Mutating a minibinder against a sigma-70 region 4 protein

A site that mixes exposed hydrocarbon with acidic groups asks a binder to cover the first without stripping water from the second and leaving them unpaired. Such a site lies on this target, an RNA polymerase sigma-70 region 4 domain-containing protein from [Ruminococcus] lactaris.

Target sequence: MKDLLRRYKKRKKELLTLEQSLERLYDRLESVPTVSGKVEKSGDDFPYIREHISVEVSEPAETTRIKLRISEKERQKTAVQAEIDTVESYIAGLPEGLERTILESIYLDDMTQEEVARMTGYTQARISQIVKDL

Starting minibinder, 80 residues: SALFARLMADDPDLDESDVDDEFMAIFQEFQRQMEANPNPDQPNPQGPAGGMTNEELYIKLKIKNFIYRKKKRKREKAAQ

Here is the predicted structure of the unmutated complex.
Amino acid sequence: MKDLLRRYKKRKKELLTLEQSLERLYDRLESVPTVSGKVEKSGDDFPYIREHISVEVSEPAETTRIKLRISEKERQKTAVQAEIDTVESYIAGLPEGLERTILESIYLDDMTQEEVARMTGYTQARISQIVKDL
Amino acid sequence: SALFARLMADDPDLDESDVDDEFMAIFQEFQRQMEANPNPDQPNPQGPAGGMTNEELYIKLKIKNFIYRKKKRKREKAAQ
Repeated sequence: MKDLLRRYKKRKKELLTLEQSLERLYDRLESVPTVSGKVEKSGDDFPYIREHISVEVSEPAETTRIKLRISEKERQKTAVQAEIDTVESYIAGLPEGLERTILESIYLDDMTQEEVARMTGYTQARISQIVKDL
Repeated sequence: SALFARLMADDPDLDESDVDDEFMAIFQEFQRQMEANPNPDQPNPQGPAGGMTNEELYIKLKIKNFIYRKKKRKREKAAQ
């Protein structure tokens, strides 16, 4: 549990980065050209003008690459969100009180133990014990 | 109020320029919780304070205010 707590702020930043990356990837997916509609009428040359009738067809390789990157990022996002949810649920399950507030401040809000000691009037040793007993 | 005066007196880094709408929202929530506590020196497990004494709530208010100011100063610095 303590390793998850120490990583929480990094995971929150990773989640924001993943969300921004996914937004850009979804925008790119919508922007893939659907077709260079080069359909030529053919009389005599129909078989010989089999140049890419790609009307109504997105660029398949580009679309596939974007979809694969989205899938990878979505898996990463799910794993990161699960870690975040685990930490938040653990902290929310602690009894209400000043010790829970201290732990939230240190791990969720990036206060140093020195800052918490100053705000609470507790010794550094007492703050360290509260963190240790987590 | 006496709570506000106490908070301003106890924190030398806190001045009136730090008092904005978000600060007041935080402050008023804790004021409401402390006023709901029928015995300020004892926990009230049935109250909105969740079993904290008014002294513990005051310390929590100081912590929340410190975090808010730290975040606000980051936003102002990033805007420069």

All structures and changes in binding described here were predicted, and none was measured.

At the start, the binder's third helix laid Ile59, Ile63, Phe66 and Ile67 across a target surface that included Leu98, Thr101, Met111, Met119 and Thr120. Binder Lys70 and Lys71 paired with target Glu115 and Asp109, respectively. Each variant was made from the best binder so far, called the template, and compared with it.

1. Glu35 to Gln with Met52 to Leu left predicted affinity about the same. Position 35 had no steady target contact in either form. In the binder's loop, Leu52 kept methionine's contact with target Gly97, but both it and binder Glu56 lost target Leu98, suggesting that those contacts were dispensable.

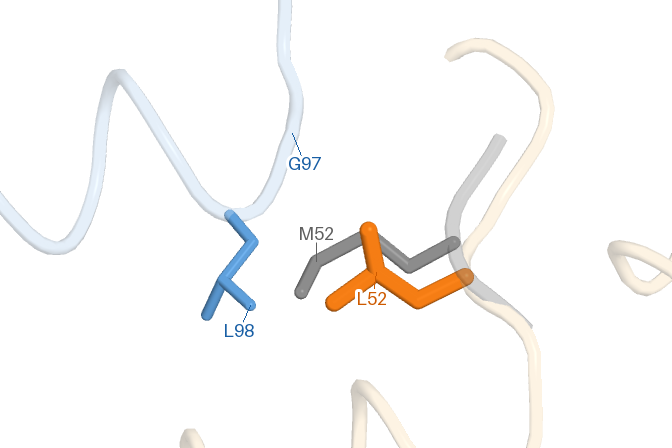
Met52 to Leu, with the old side chain in gray, the new one in orange, and target Gly97 and Leu98 in blue. Dashes in these pictures mark polar contacts in a single prediction; the text goes by what most predictions agree on, which may be fewer bonds.

2. A variant combining Ile59 to Val, Lys60 to Ile, Ile63 to Val and Lys70 to Leu ranked lower. Both valines kept their partners, and Ile60 spread onto target Gly97 and Leu98. Leu70, however, could form neither the salt bridge to target Glu115 nor the hydrogen bond to the backbone of target Asp110. That loss was a plausible cause, though it was not isolated.

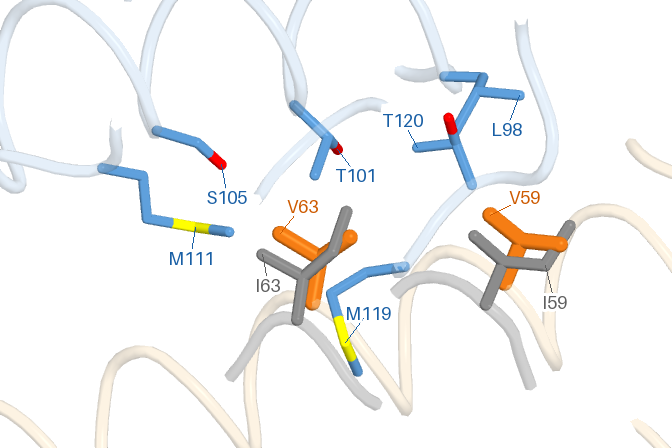
Ile63 to Val and Ile59 to Val, shown with target Leu98, Thr101 and Thr120.

3. Lys62 to Leu with Ile63 to Ser was predicted to be very harmful. The binder could not be placed reliably, so the new contacts were unknown. Leucine had no side-chain donor to replace lysine's hydrogen bond to the backbone of target Met119, and serine offered little hydrocarbon where isoleucine had met target Thr101. Either could have contributed.

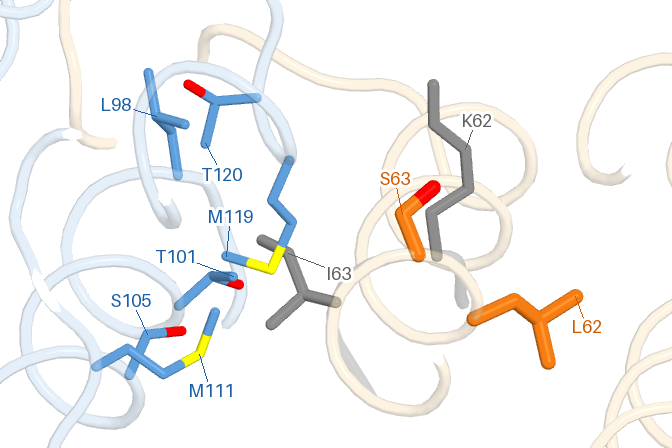
Ile63 to Ser and Lys62 to Leu, with target Thr101, Met111 and Met119.

4. With Met52 to Gln, Ile59 to Asn, Lys62 to Tyr and Lys71 to Asn, predicted affinity decreased sharply. No dependable bound structure emerged. The mutations made the groups covering target Leu98 polar and removed the lysines that had engaged target Met119 and Asp109, probably weakening several parts of the interface at once.

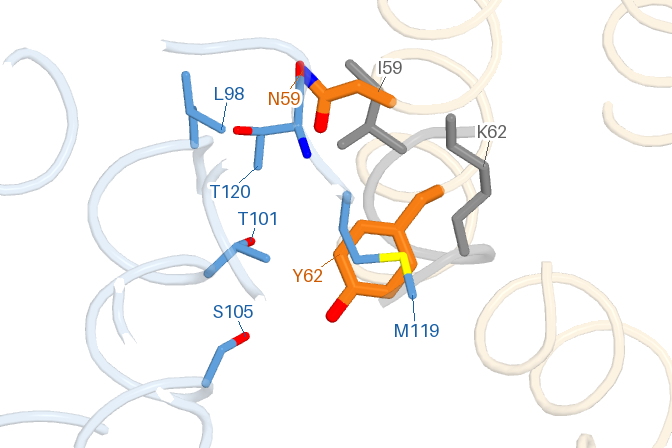
Ile59 to Asn and Lys62 to Tyr, with target Leu98, Met119 and Thr120.

5. Ile59 to Val with Lys60 to Ala was predicted to be harmless. Val59 still lay against target Leu98 and Thr120. Ala60 only grazed target Leu98 and Thr101, while binder Ile63 gained contact with target Thr120. This tolerance made Val59 a less likely cause of the decrease in variant 2.

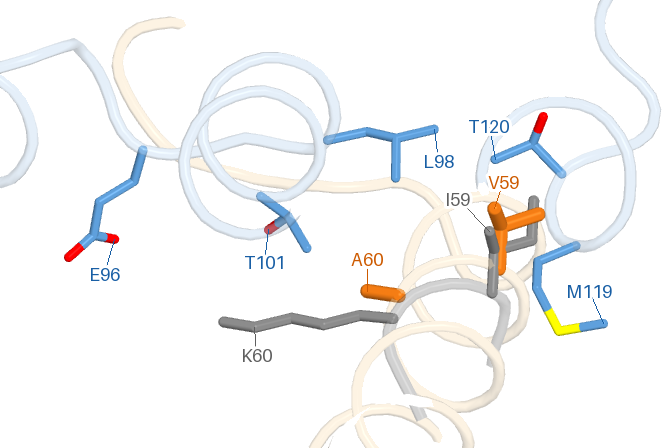
Ile59 to Val and Lys60 to Ala, beside target Leu98, Thr101 and Thr120.

6. Glu56 to Gln with Ile59 to Thr ranked level with the template, which remained the starting design. Threonine, branched like isoleucine and bearing a methyl group, preserved the contacts with target Leu98 and Thr120. Binder positions 52 and 56 again loosened their hold on target Leu98 at no evident cost.

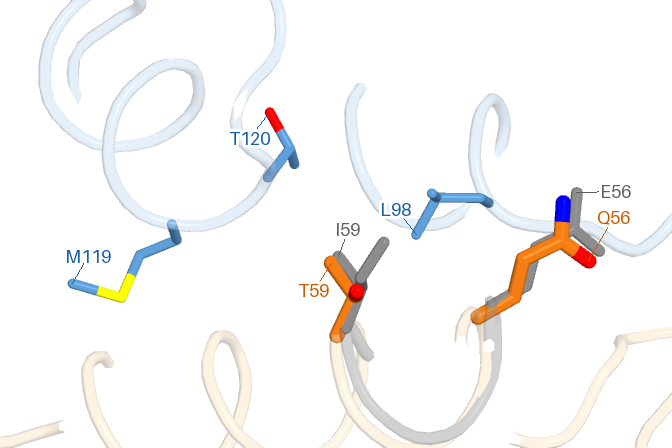
Ile59 to Thr and Glu56 to Gln, near target Leu98 and Thr120.

7. Lys62 to Arg with Ile63 to Leu increased predicted affinity. Ile63 had rested on target Thr101, whereas Leu63 reached target Met111, Val116 and Thr120. Leucine branches farther from the backbone, which may have suited this largely nonpolar patch. Arg62 kept the hydrogen bond to the backbone of target Met119 and also packed against that residue. Both mutations were carried forward in the new template.

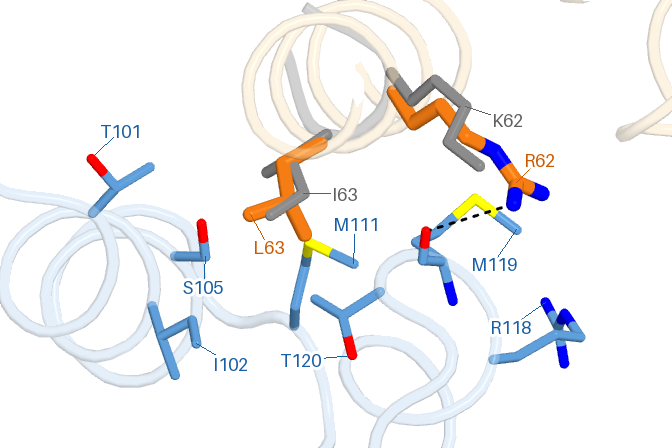
Ile63 to Leu and Lys62 to Arg, among target Thr101, Met111, Met119 and Thr120.

8. The variant carrying Asp15 to Gln, Gln33 to Met, Ala49 to Gly and Met52 to Phe ranked higher. The first three new residues made no steady target contact. Phe52 covered target Glu96 as well as Gly97, the template methionine's partner, and binder Lys60 gained a hydrogen bond to target Thr101. A flat ring lying on the target's loop was a reasonable explanation, although the other mutations could have contributed. All four entered the template.

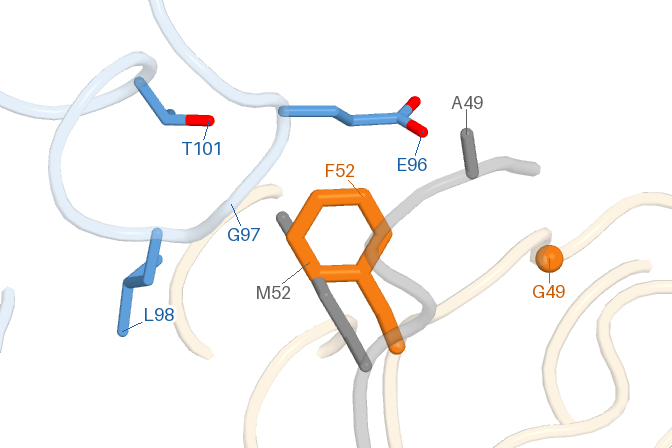
Met52 to Phe and Ala49 to Gly, with target Glu96, Gly97 and Leu98.

9. After Phe52 to Leu and Lys74 to Ser, predicted affinity was lower. Leu52 reached target Gly97 but not Glu96, and the hydrogen bond from binder Lys60 disappeared. Ser74 removed a positive charge from near target Lys9, but any relief was apparently outweighed. The result was consistent with a useful role for the ring at 52.

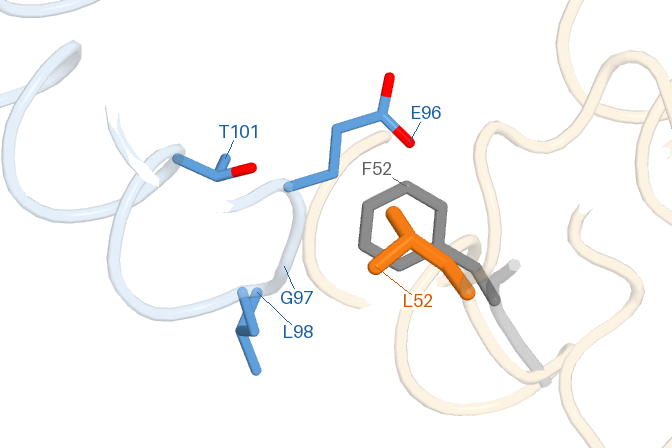
Phe52 to Leu, beside target Glu96 and Gly97.

10. Arg62 to Gly with Lys70 to Met ranked far lower. Gly62 hardly reached target Met119, and Met70 gave up the bonds to target Asp110 and Glu115. The binder shifted, and its Leu63 lost target Val116. The two basic residues probably helped to position the helix, which glycine may also have destabilized.

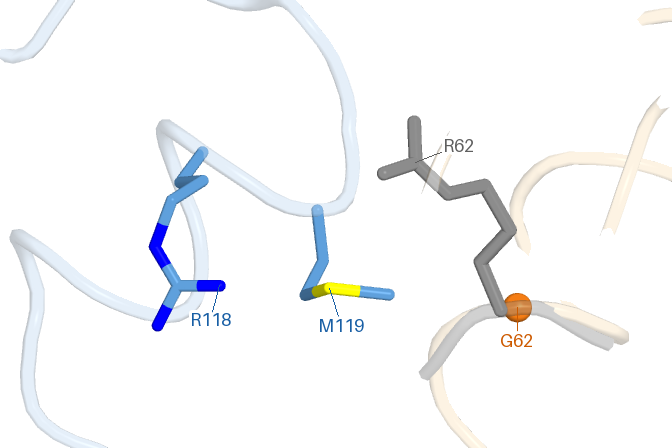
Arg62 to Gly, with target Arg118 and Met119.

11. Together, Lys60 to Tyr, Arg62 to Tyr, Phe66 to Glu and Lys74 to Asp caused a large decrease in predicted affinity. The modelled complex was too uncertain to interpret. In the template, positions 60 and 62 had donated hydrogen bonds, and Phe66 had covered target Met111, Glu115 and Met119. A carboxylate seemed poorly suited to those methionines and their acidic neighbour, but its share of the loss was unknown.

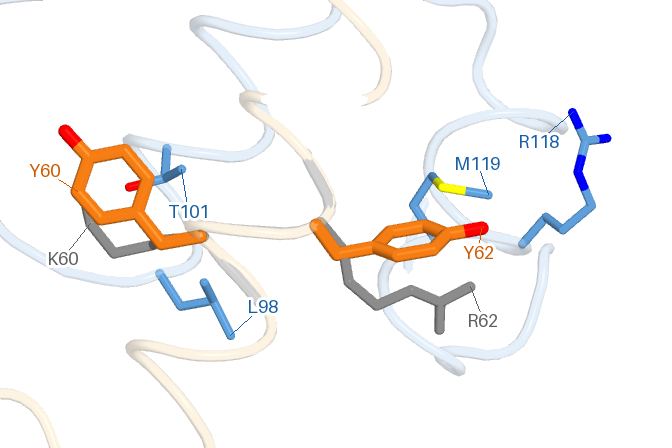
Lys60 to Tyr and Arg62 to Tyr, laid onto the template's pose, with target Thr101 and Met119.

12. Asp11 to Ser with Phe66 to His was predicted to be harmful. Ser11 lost only a marginal contact with target Met119. His66 still met target Met111 and Met119 and formed a hydrogen bond to target Glu115. That bond may not have repaid the cost of setting a smaller, more polar ring against the methionines.

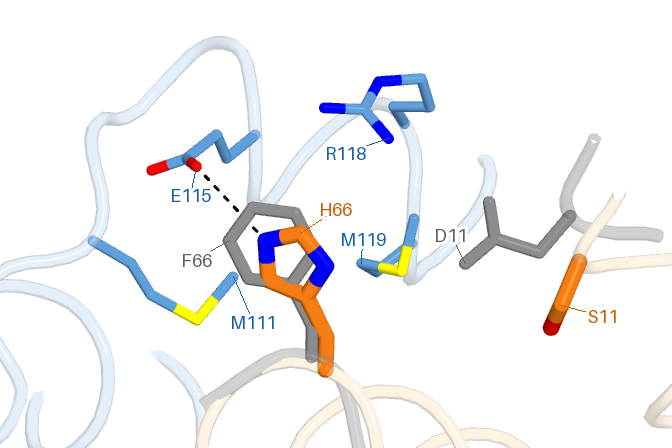
Phe66 to His and Asp11 to Ser, with target Met111, Glu115 and Met119.

13. Asp11 to Ala, Phe52 to Tyr, Glu56 to Thr and Lys70 to Arg gave a much lower predicted affinity. Ala11 and Thr56 lost faint contacts, Tyr52 no longer covered target Glu96, and binder Leu63 lost target Val116. Arg70 kept lysine's interactions and added a hydrogen bond to the backbone of target Asp109. The lost packing may have mattered, but the contacts did not fully explain so large a drop.

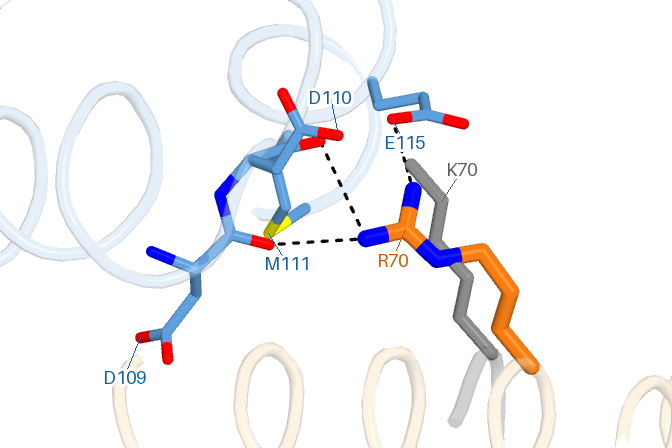
Lys70 to Arg, beside target Asp109, Asp110 and Glu115.

14. A variant with Gln28 to Asp, Glu56 to Asp, Arg62 to Lys and Leu63 to Ile ranked lower. Position 28 stayed off the interface and 56 at its fringe. Lys62 retained both of arginine's interactions with target Met119, whereas Ile63 left target Met111, Val116 and Thr120 for Thr101, and binder Lys60 lost its hydrogen bond. This suggested that Leu63 had supplied more of the gain in variant 7.

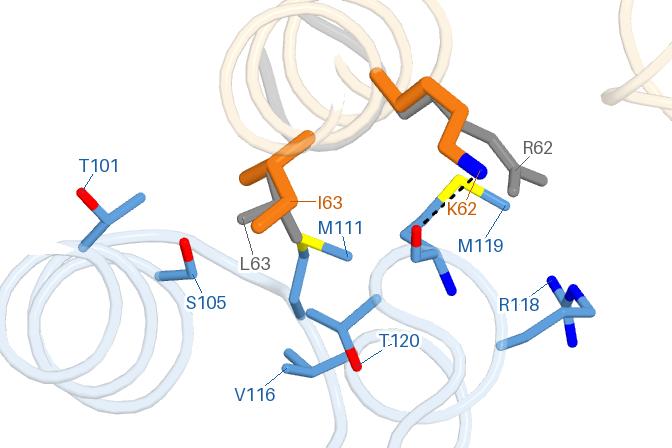
Leu63 to Ile and Arg62 to Lys, among target Thr101, Met111, Val116 and Met119.

15. The combination of Asp11 to Arg, Arg62 to Lys, Leu63 to Glu and Phe66 to Tyr was predicted to be severely harmful. The binder's placement became uncertain. Burying a charge where leucine had met target Met111 and Val116 was a likely obstacle, though the added hydroxyl at 66 and the other changes could not be excluded.

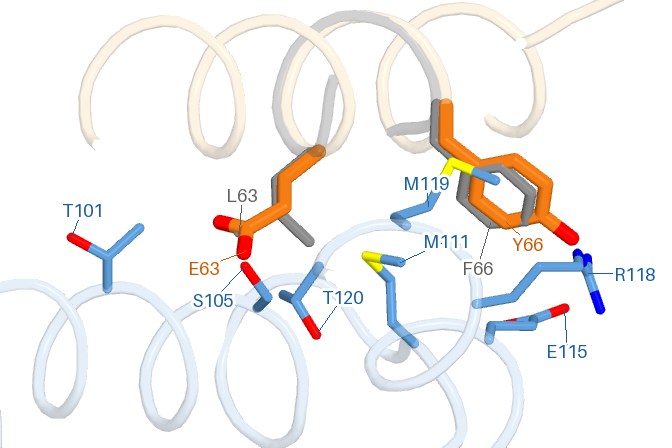
Leu63 to Glu and Phe66 to Tyr, overlaid on the template's pose, with target Met111, Glu115 and Thr120.

16. Glu16 to Pro, Val19 to Leu, Lys70 to Arg and Lys77 to Arg left the ranking essentially unchanged, and the template was kept. Of these positions, only 70 steadily touched the target. Arginine again bonded to the backbones of target Asp109 and Asp110 and paired with Glu115, while binder Ile67 lost target Ser105. Arg70 therefore seemed acceptable, and unlikely by itself to explain variant 13.

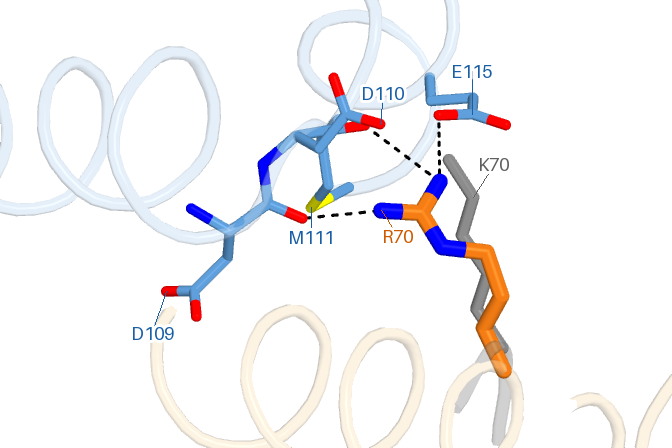
Lys70 to Arg, with target Asp109, Asp110, Met111 and Glu115.

17. With Ile59 to Asn, Arg62 to Thr, Phe66 to Val and Lys71 to His, the binder ranked far lower. No trustworthy arrangement of the complex was found. The replaced residues had engaged target Leu98, Met119, Met111 and Asp109, among others, and shorter or more polar substitutes probably could not sustain that interface. Threonine and valine also tend to favor helices less.

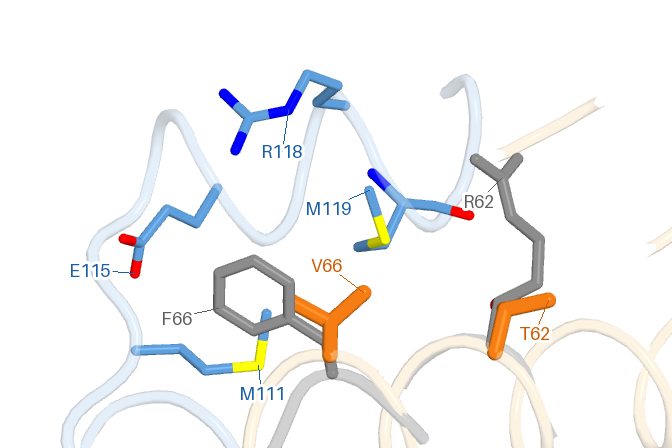
Phe66 to Val and Arg62 to Thr, placed on the template's pose, with target Met111, Glu115 and Met119.

18. Lys60 to Asp with Phe66 to Leu decreased predicted affinity greatly. The new contacts could not be assigned with confidence. Aspartate could not donate lysine's hydrogen bond to target Thr101, and leucine offered less surface to target Met111 and Met119. Alanine at 60 had been tolerated in an earlier template, so the new negative charge or the missing ring seemed a likelier cause than the loss of lysine alone.

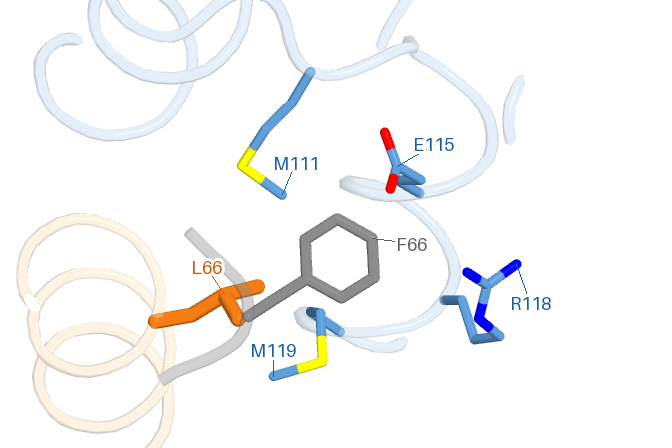
Phe66 to Leu, with target Met111, Glu115 and Met119.

The best design overall was variant 8, which ranked far higher than the start and had a confidently predicted interface. It carried Lys62 to Arg and Ile63 to Leu, together with Asp15 to Gln, Gln33 to Met, Ala49 to Gly and Met52 to Phe.

Final sequence: SALFARLMADDPDLQESDVDDEFMAIFQEFQRMMEANPNPDQPNPQGPGGGFTNEELYIKLRLKNFIYRKKKRKREKAAQ

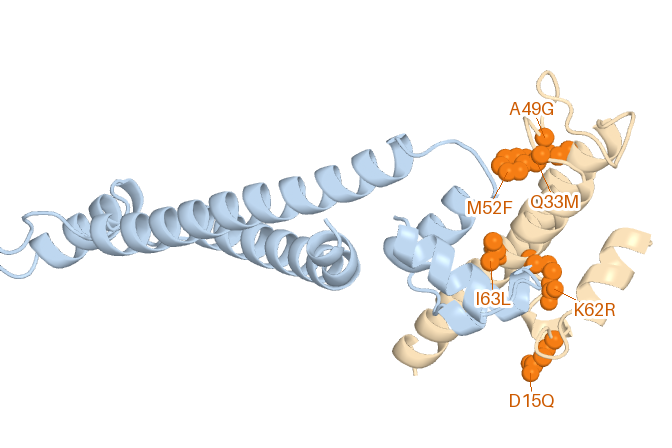
The final complex, with the target in pale blue, the binder in pale orange and side chains that differ from the start as orange spheres.

For this target, the predictions favored a helix with a nonpolar centre: binder Leu63 against target Met111, Val116 and Thr120, and binder Phe66 across target Met111 and Met119. Binder Ile67 lay alongside but was never varied. In the binder's preceding loop, phenylalanine was the preferred residue at 52, over target Glu96 and Gly97.

Around that centre, the predictions favored long, basic side chains: arginine or perhaps lysine at 62 for the backbone of target Met119, and either at 70 for target Asp110 and Glu115. Binder Lys71 paired with target Asp109, though its contribution was never isolated. The binder's edge was more forgiving, accepting Gln56, Val59, Thr59 or Ala60 in the starting design. The changes to avoid, all inferred from combined mutations, were polar or acidic residues at 63, replacement of Phe66, uncharged residues at 62 or 70, and possibly asparagine at 59 or aspartate at 60.